Q: The target is uroporphyrinogen-III synthase from Acidianus.

Target sequence: MKILFLRPEGSKIPIIPNHEVINIPLFKPVCIEYDNKKIQEYQSIAFTSINAVKCFNDFDKIQNKKVFSIGESTFNELKSKGIISEFPDNYDSINLAYLILHEKVKSVVAIRSKKASRDMSNILSKEINYDEIYDYDLVLDKENIIKAIELLNCKVDIVVLSSSEIAKTVADYLKNDCYKIISIGPMTTKTLSQIRSDIHVYQSRKYDIDGIVELINEIARV

Starting minibinder: MSDVEFTPEQLDVMRDAVTDAYFTFGDIDVDDFLEDFRESDGLAYFEEESGASEDDVYEESKRYILRLAGDGSMADVNFSDLSYFEDR

A: Every structure and binding outcome here is computed rather than measured.

Q: Do the first trial's binder edits, R15V and E35D, sacrifice predicted binding strength?

A: Yes, predicted strength falls, so the start remains the reference, meaning the best design so far. Neither version docks reliably, which leaves no contacts to explain the drop.

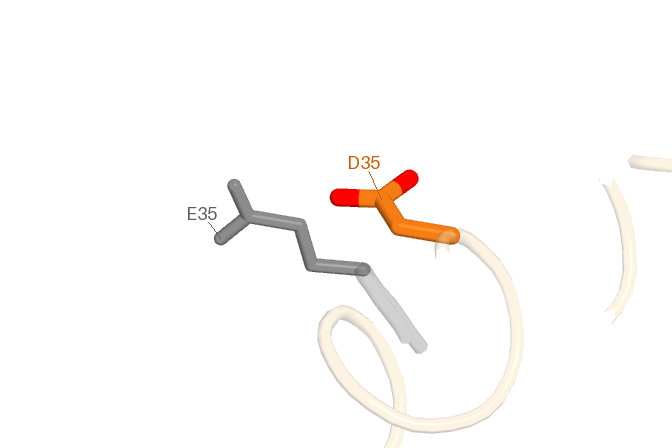
E35D, with the old binder overlaid on the new pose and no target residue near enough to draw; close-ups show old side chains gray, new ones orange and target residues blue. Here and below, any dashes link polar atoms that lie close in one sampled model; the description keeps to bonds found in a majority of the models.

Q: How do T19A and L66Q affect the computed favourability of binding?

A: It goes up, and both edits join the reference. A credible pose appears, with A19 in helix 1 grazing target Y207 and Q66 in helix 4 hydrogen-bonding to target N90. Alanine may relieve crowding, and glutamine offers an amide that leucine lacks, but their contributions cannot be separated.

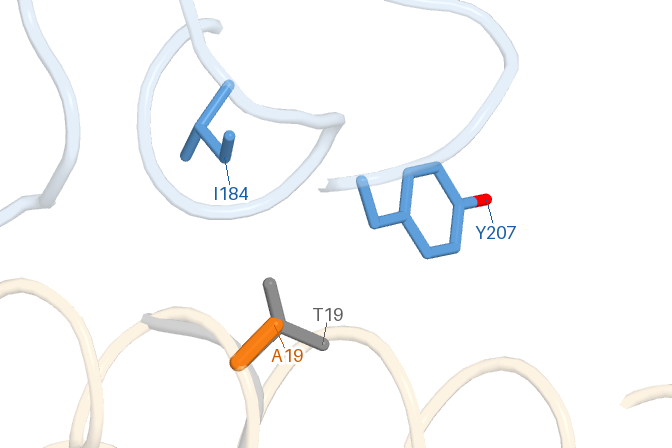
T19A beside target I184 and Y207.

Q: Could R15P and E49R give a tighter predicted hold?

A: No, the modelled hold is far looser. In the reference, R15 rests against target Y207 and E49 in helix 3 forms a salt bridge with target K190. The variant has no dependable pose. Proline may disrupt helix 1, while arginine may repel the lysine.

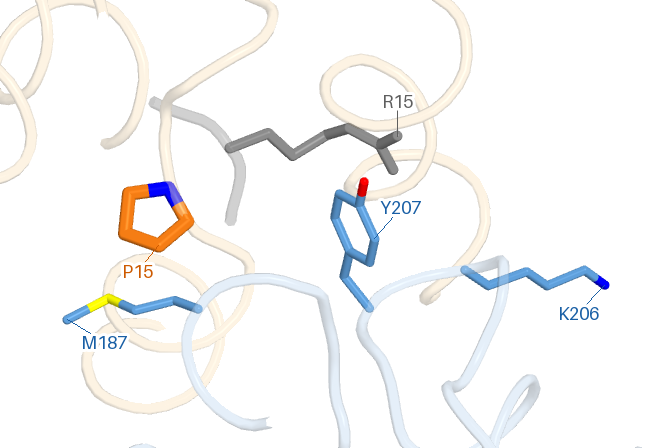
R15P overlaid on the earlier pose, with target M187, K206 and Y207.

Q: Is the F23A, D29E and E39Q variant expected to keep, gain or lose binding?

A: It is expected to lose a great deal, and its placement becomes uncertain. F23 nestles among target R7, S162, I184, D208 and I209, loop residue D29 meets target I50 and S73, and E39 touches target S117. Removing the ring plausibly leaves a cavity, though any of these edits could contribute.

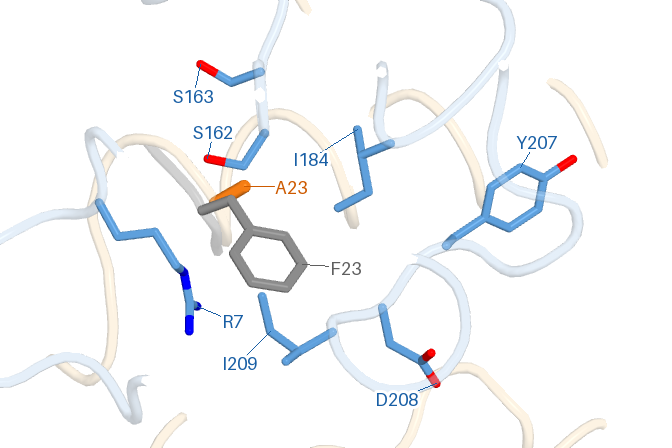
F23A amid target R7, S162, I184, D208 and I209.

Q: Do F25I and K62F cost modelled binding strength?

A: Yes, predicted binding weakens, with no clear docking position. F25 lies against target L138, while K62 in helix 4 hydrogen-bonds to target N90 and pairs with the charge of target D92. Phenylalanine at 62 can supply neither polar interaction, which may be part of the cost.

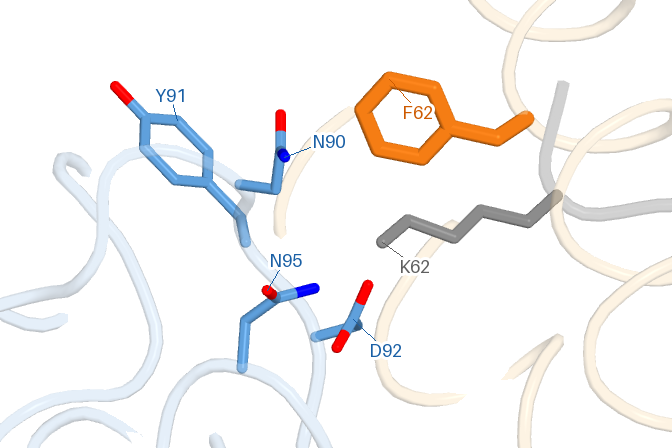
K62F near target N90, Y91, D92 and N95.

Q: What does E39D alone do to the predicted favourability of binding?

A: It goes down. E39 in helix 2 sits against target S117, and with D39 the binder cannot be placed reliably. The charge is unchanged, so shorter reach may matter in this particular design, but the contacts do not settle it.

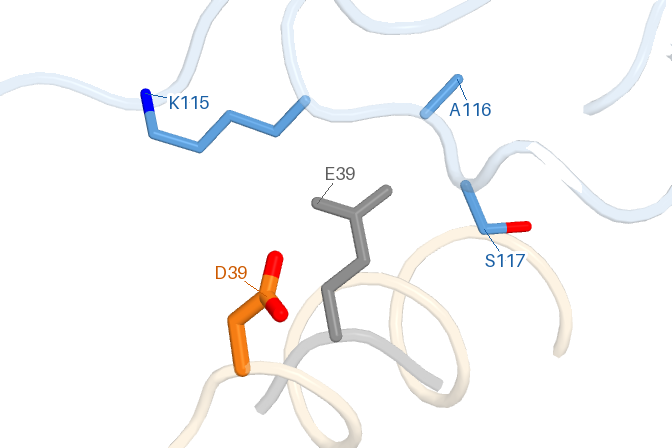
E39D beside target K115, A116 and S117.

Q: Could D32E, E35D and D36L tighten the modelled hold?

A: Yes, a tighter hold is predicted, and these helix 2 edits are all carried forward. Position 32 trades its packing and backbone hydrogen bond at target I50 for contact with target S49 and hydrogen bonds to target N51 and Y136. Position 35 gives up a hydrogen bond to target T48, keeps its salt bridge with target R112, and now touches target A116 and hydrogen-bonds to S117. Where D36 brushed target Y136, L36 leans on target K115.

Elsewhere, binder R15 gains a hydrogen bond to the target K206 backbone, Y58 gains one to target D92, and R38 meets target S117. The helix seems to fit this polar surface better, though no single edit can be credited.

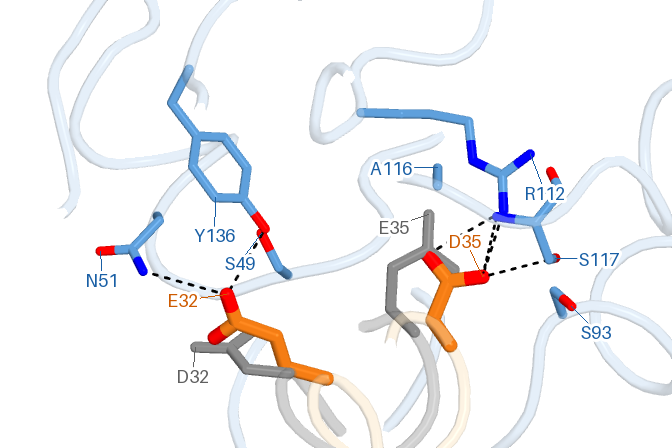
E35D and D32E among target S49, N51, R112, S117 and Y136.

Q: With D16V, A19D and G26D, is binding expected to hold, rise or fall?

A: It is expected to fall sharply, without a trustworthy pose. D16 lies against target P186, M187 and Y207 and hydrogen-bonds to the M187 backbone, which a valine side chain cannot do. A19 and loop residue G26 only skim target Y207 and P8 respectively, so aspartates there may bring charge without a partner.

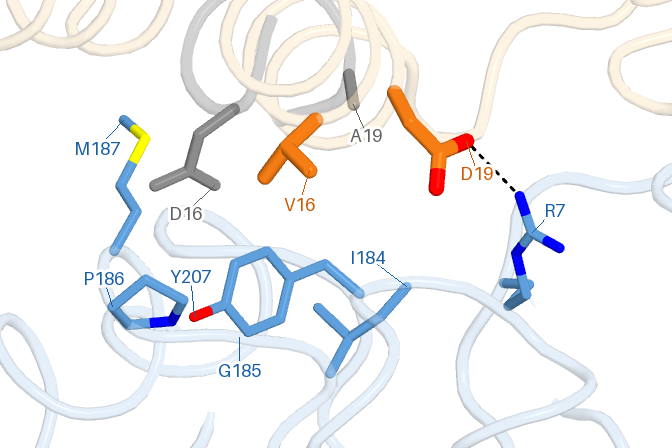
D16V and A19D near target I184, P186, M187 and Y207.

Q: Is predicted strength sacrificed by D20T and E39V?

A: Yes, by a wide margin. T20 still touches target S163, S164 and M187 but lacks the hydrogen bonds from D20 to target S164 and T188. V39 stays against target S117 but loses the bond to the target R118 backbone. Binder L36 also leaves target K115, and Y58 loses its bond to target D92. Packing apparently cannot replace the polar links.

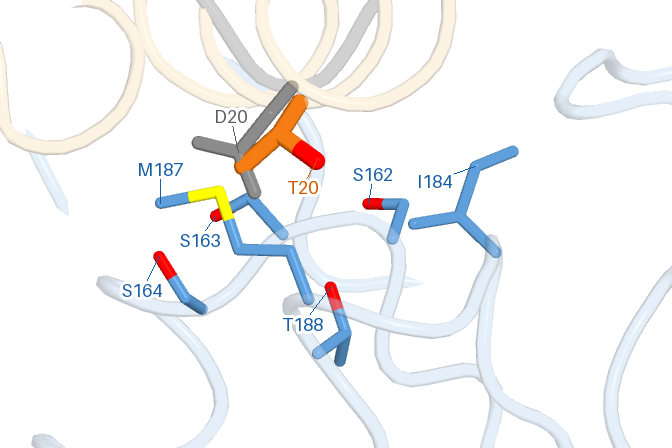
D20T with target S163, S164, M187 and T188.

Q: How does computed binding favourability respond to E32D and L36D?

A: It drops steeply, and the pose becomes doubtful. These reversions shorten the acid that reaches target N51 and Y136 and remove the leucine against target K115. E35D is still present, so it appears insufficient without at least one of its companion edits.

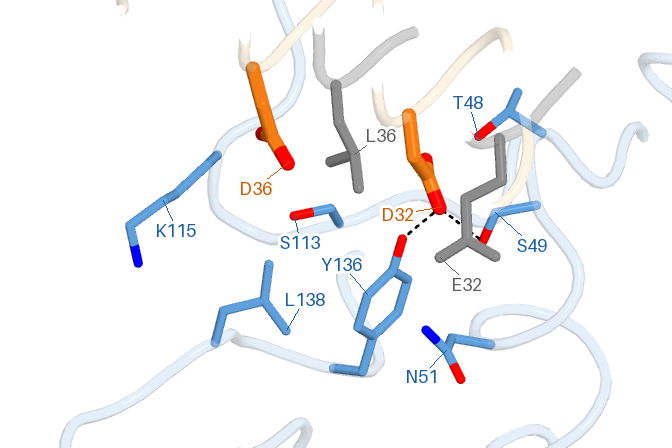
E32D and L36D near target S49, N51, K115 and Y136.

Q: Might D20T and R38K give a firmer predicted grip?

A: No, a looser one is predicted. K38 keeps the salt bridge to target D119 but loses arginine's packing against target S117 and D119. T20 again lacks the hydrogen bonds of D20, although binder D16 gains contact with target G185. Both D20T trials suggest that aspartate suits this site, but neither isolates it.

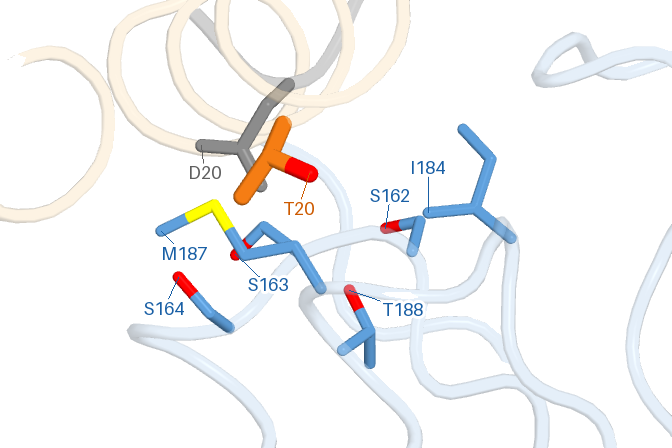
D20T beside target S162, S163, S164 and T188.

Q: Should D31A be expected to keep, gain or lose binding?

A: It is predicted to gain, and it becomes the reference. Both side chains at this helix 2 position rest against target I70 and Y91, so the contacts alone do not explain the gain. Alanine may avoid the cost of pressing a charge onto a largely nonpolar patch, and it also favours helix formation.

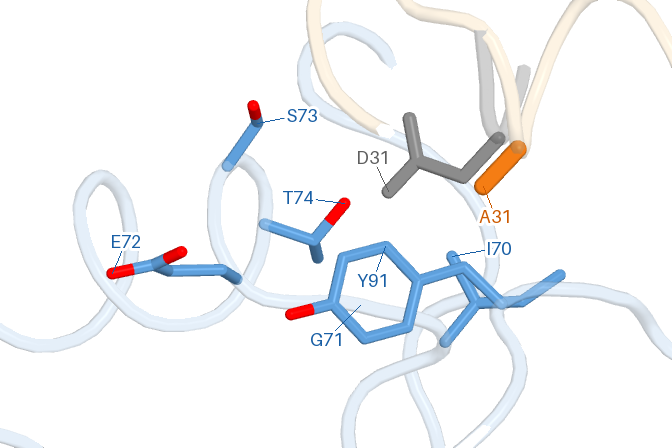
D31A with target I70, S73, T74 and Y91.

Q: Do F25Y, E39D and D55E give up any computed binding strength?

A: No, predicted strength is about the same, and the reference stays. Y25 keeps a faint contact with target L138 and also brushes target P8. Like E39, D39 touches target S117 and forms a salt bridge and backbone hydrogen bond with target R118. Position 55 has no lasting contact either way, and binder R15 loses its bond to target K206.

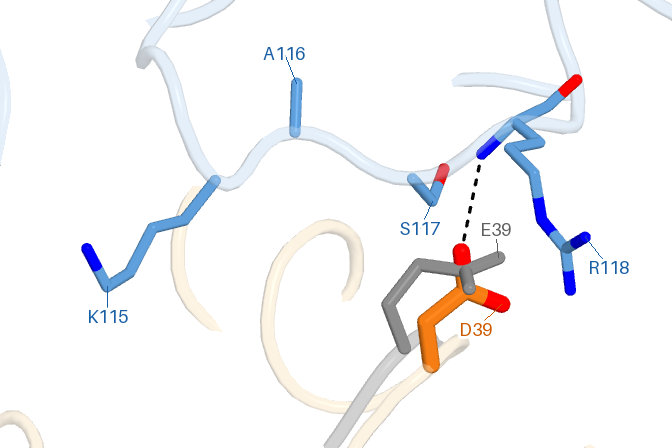
E39D alongside target K115, A116, S117 and R118.

Q: How is the modelled favourability of binding affected by A17G, E32K and D41Q?

A: It goes far down, with no convincing pose. E32K reverses the charge of the residue bonded to target N51 and Y136. A17 only grazes target M187, but glycine may loosen helix 1. D41 in helix 3 sits near target E165 and K168, so glutamine would remove a possible repulsion along with a salt bridge.

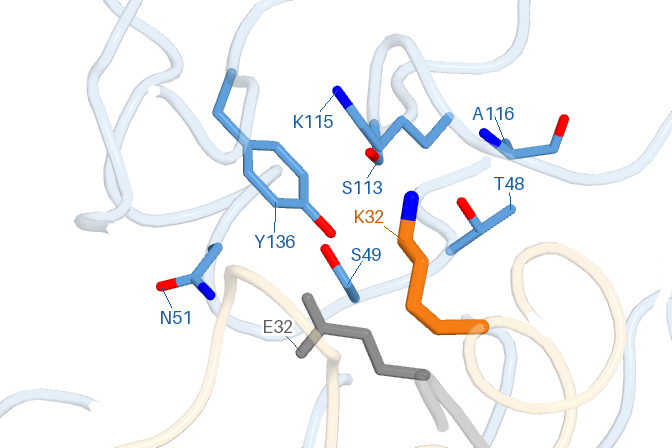
E32K overlaid on the earlier pose, with target S49, N51 and Y136.

Q: Could L36D and S80Y strengthen the predicted hold?

A: No, it comes out much looser, and docking is unresolved. L36 lies along target K115, and loop residue S80 hydrogen-bonds to target D208. Aspartate might seem a natural partner for lysine, but leucine may suit its hydrocarbon stem better. Tyrosine could also be too large to replace the serine.

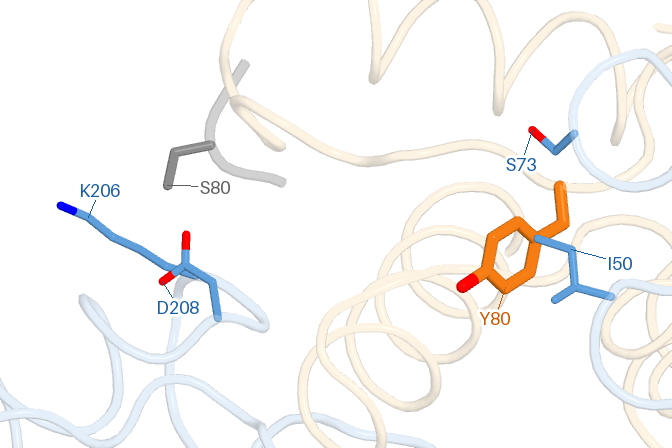
S80Y overlaid on the earlier pose, with target K206 and D208.

Q: Is the D12I, D29M and A31V variant predicted to retain, gain or lose binding?

A: A large loss is predicted, with no reliable placement. D12 in helix 1 touches and hydrogen-bonds to target Y207, and isoleucine cannot make that bond. Methionine adds length against target I50 and S73, while branched valine may crowd target I70 and Y91. Which matters most is unclear.

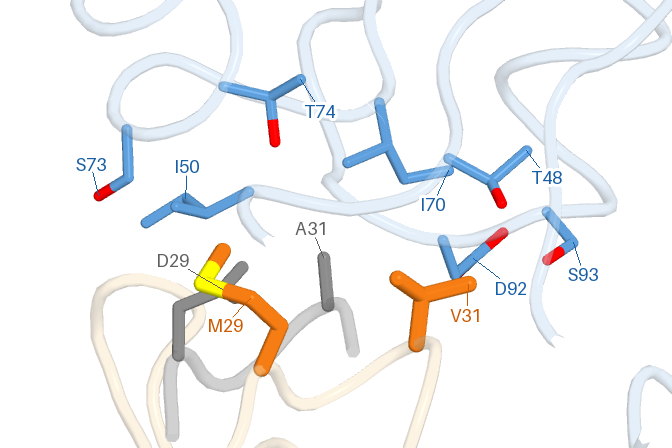
A31V and D29M near target I50, I70, S73 and T74.

Q: Do A19Y and E32I sacrifice modelled strength?

A: Yes, predicted binding is much weaker and the pose is uncertain. Tyrosine may not fit where A19 just reaches target Y207, and isoleucine cannot reproduce the hydrogen bonds from E32 to target N51 and Y136.

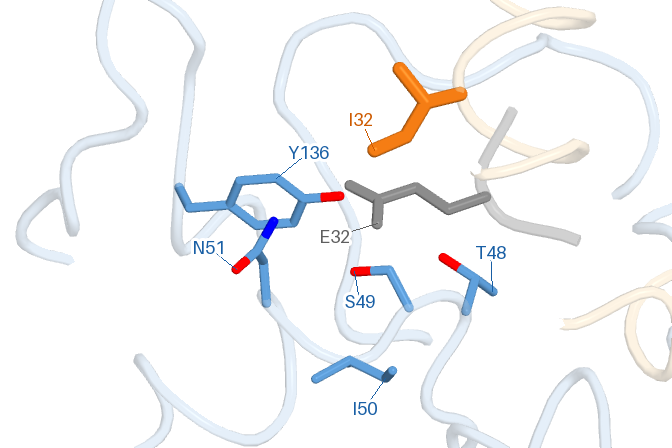
E32I overlaid on the earlier pose, with target S49, N51 and Y136.

Q: Which way do R15V and E39D move the computed favourability of binding?

A: It goes up, and both edits are kept. V15 stays against target Y207 without arginine's bond to the target K206 backbone, and D39 preserves the contacts with target S117 and R118. Binder F79 gains contact with target D208, while D20 loses its bond to target T188. These shifts do not clearly explain the gain. Each edit appeared earlier in a losing trial, so their effects probably depend on the surrounding sequence.

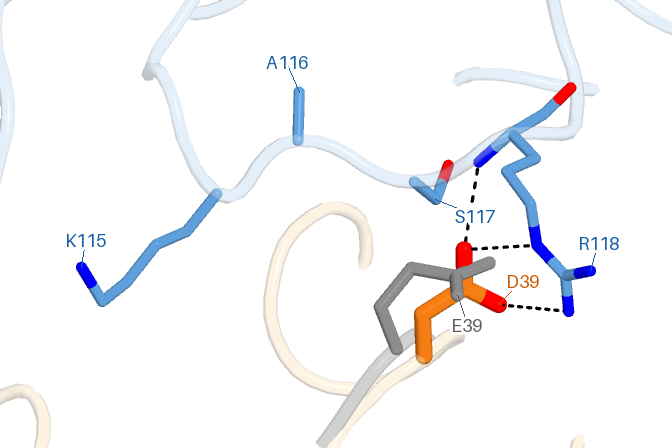
E39D next to target A116, S117 and R118.

Q: Which design is best overall?

A: The one carrying R15V, T19A, D31A, D32E, E35D, D36L, E39D and L66Q. It is predicted to bind far better than the start, with a confidently modelled interface.

Final sequence: MSDVEFTPEQLDVMVDAVADAYFTFGDIDVAEFLDLFRDSDGLAYFEEESGASEDDVYEESKRYIQRLAGDGSMADVNFSDLSYFEDR

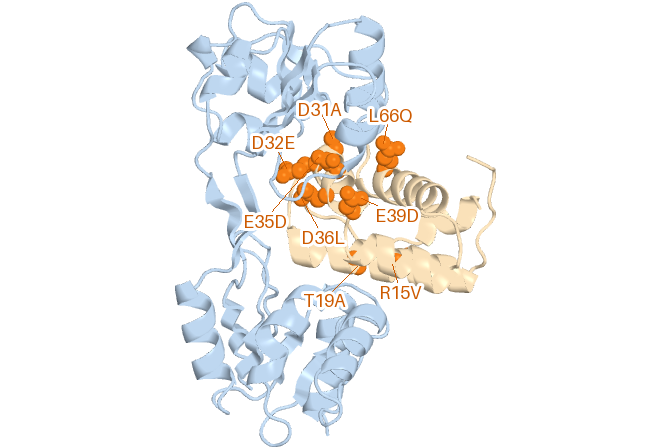
The whole final complex, with the target pale blue, the binder pale orange and side chains that differ from the start as orange spheres.

Q: What does this target want from a binder?

A: The predictions favour an interface carried mainly by helices 1 and 2, though most of the evidence comes from grouped edits. On helix 1, they favour aspartates at 12, 16 and 20 to hydrogen-bond with target Y207, M187 and S164 respectively, a small residue at 19, and aromatic F23 against target I184 and I209.

On helix 2, they favour small, uncharged A31 against target I70 and Y91, the reach of E32 toward target N51 and Y136, and nonpolar L36 along target K115. Binder D35, R38 and D39 complement the charges of target R112, D119 and R118. Further support comes from binder E49 at target K190, K62 and Q66 around target N90 and D92, and S80 at target D208.

The predictions argue against proline or glycine within helix 1, bulk at 19 or 31, shrinking F23, reversing the charge at 32 or 49, and replacing the hydrogen-bonding acids with nonpolar side chains.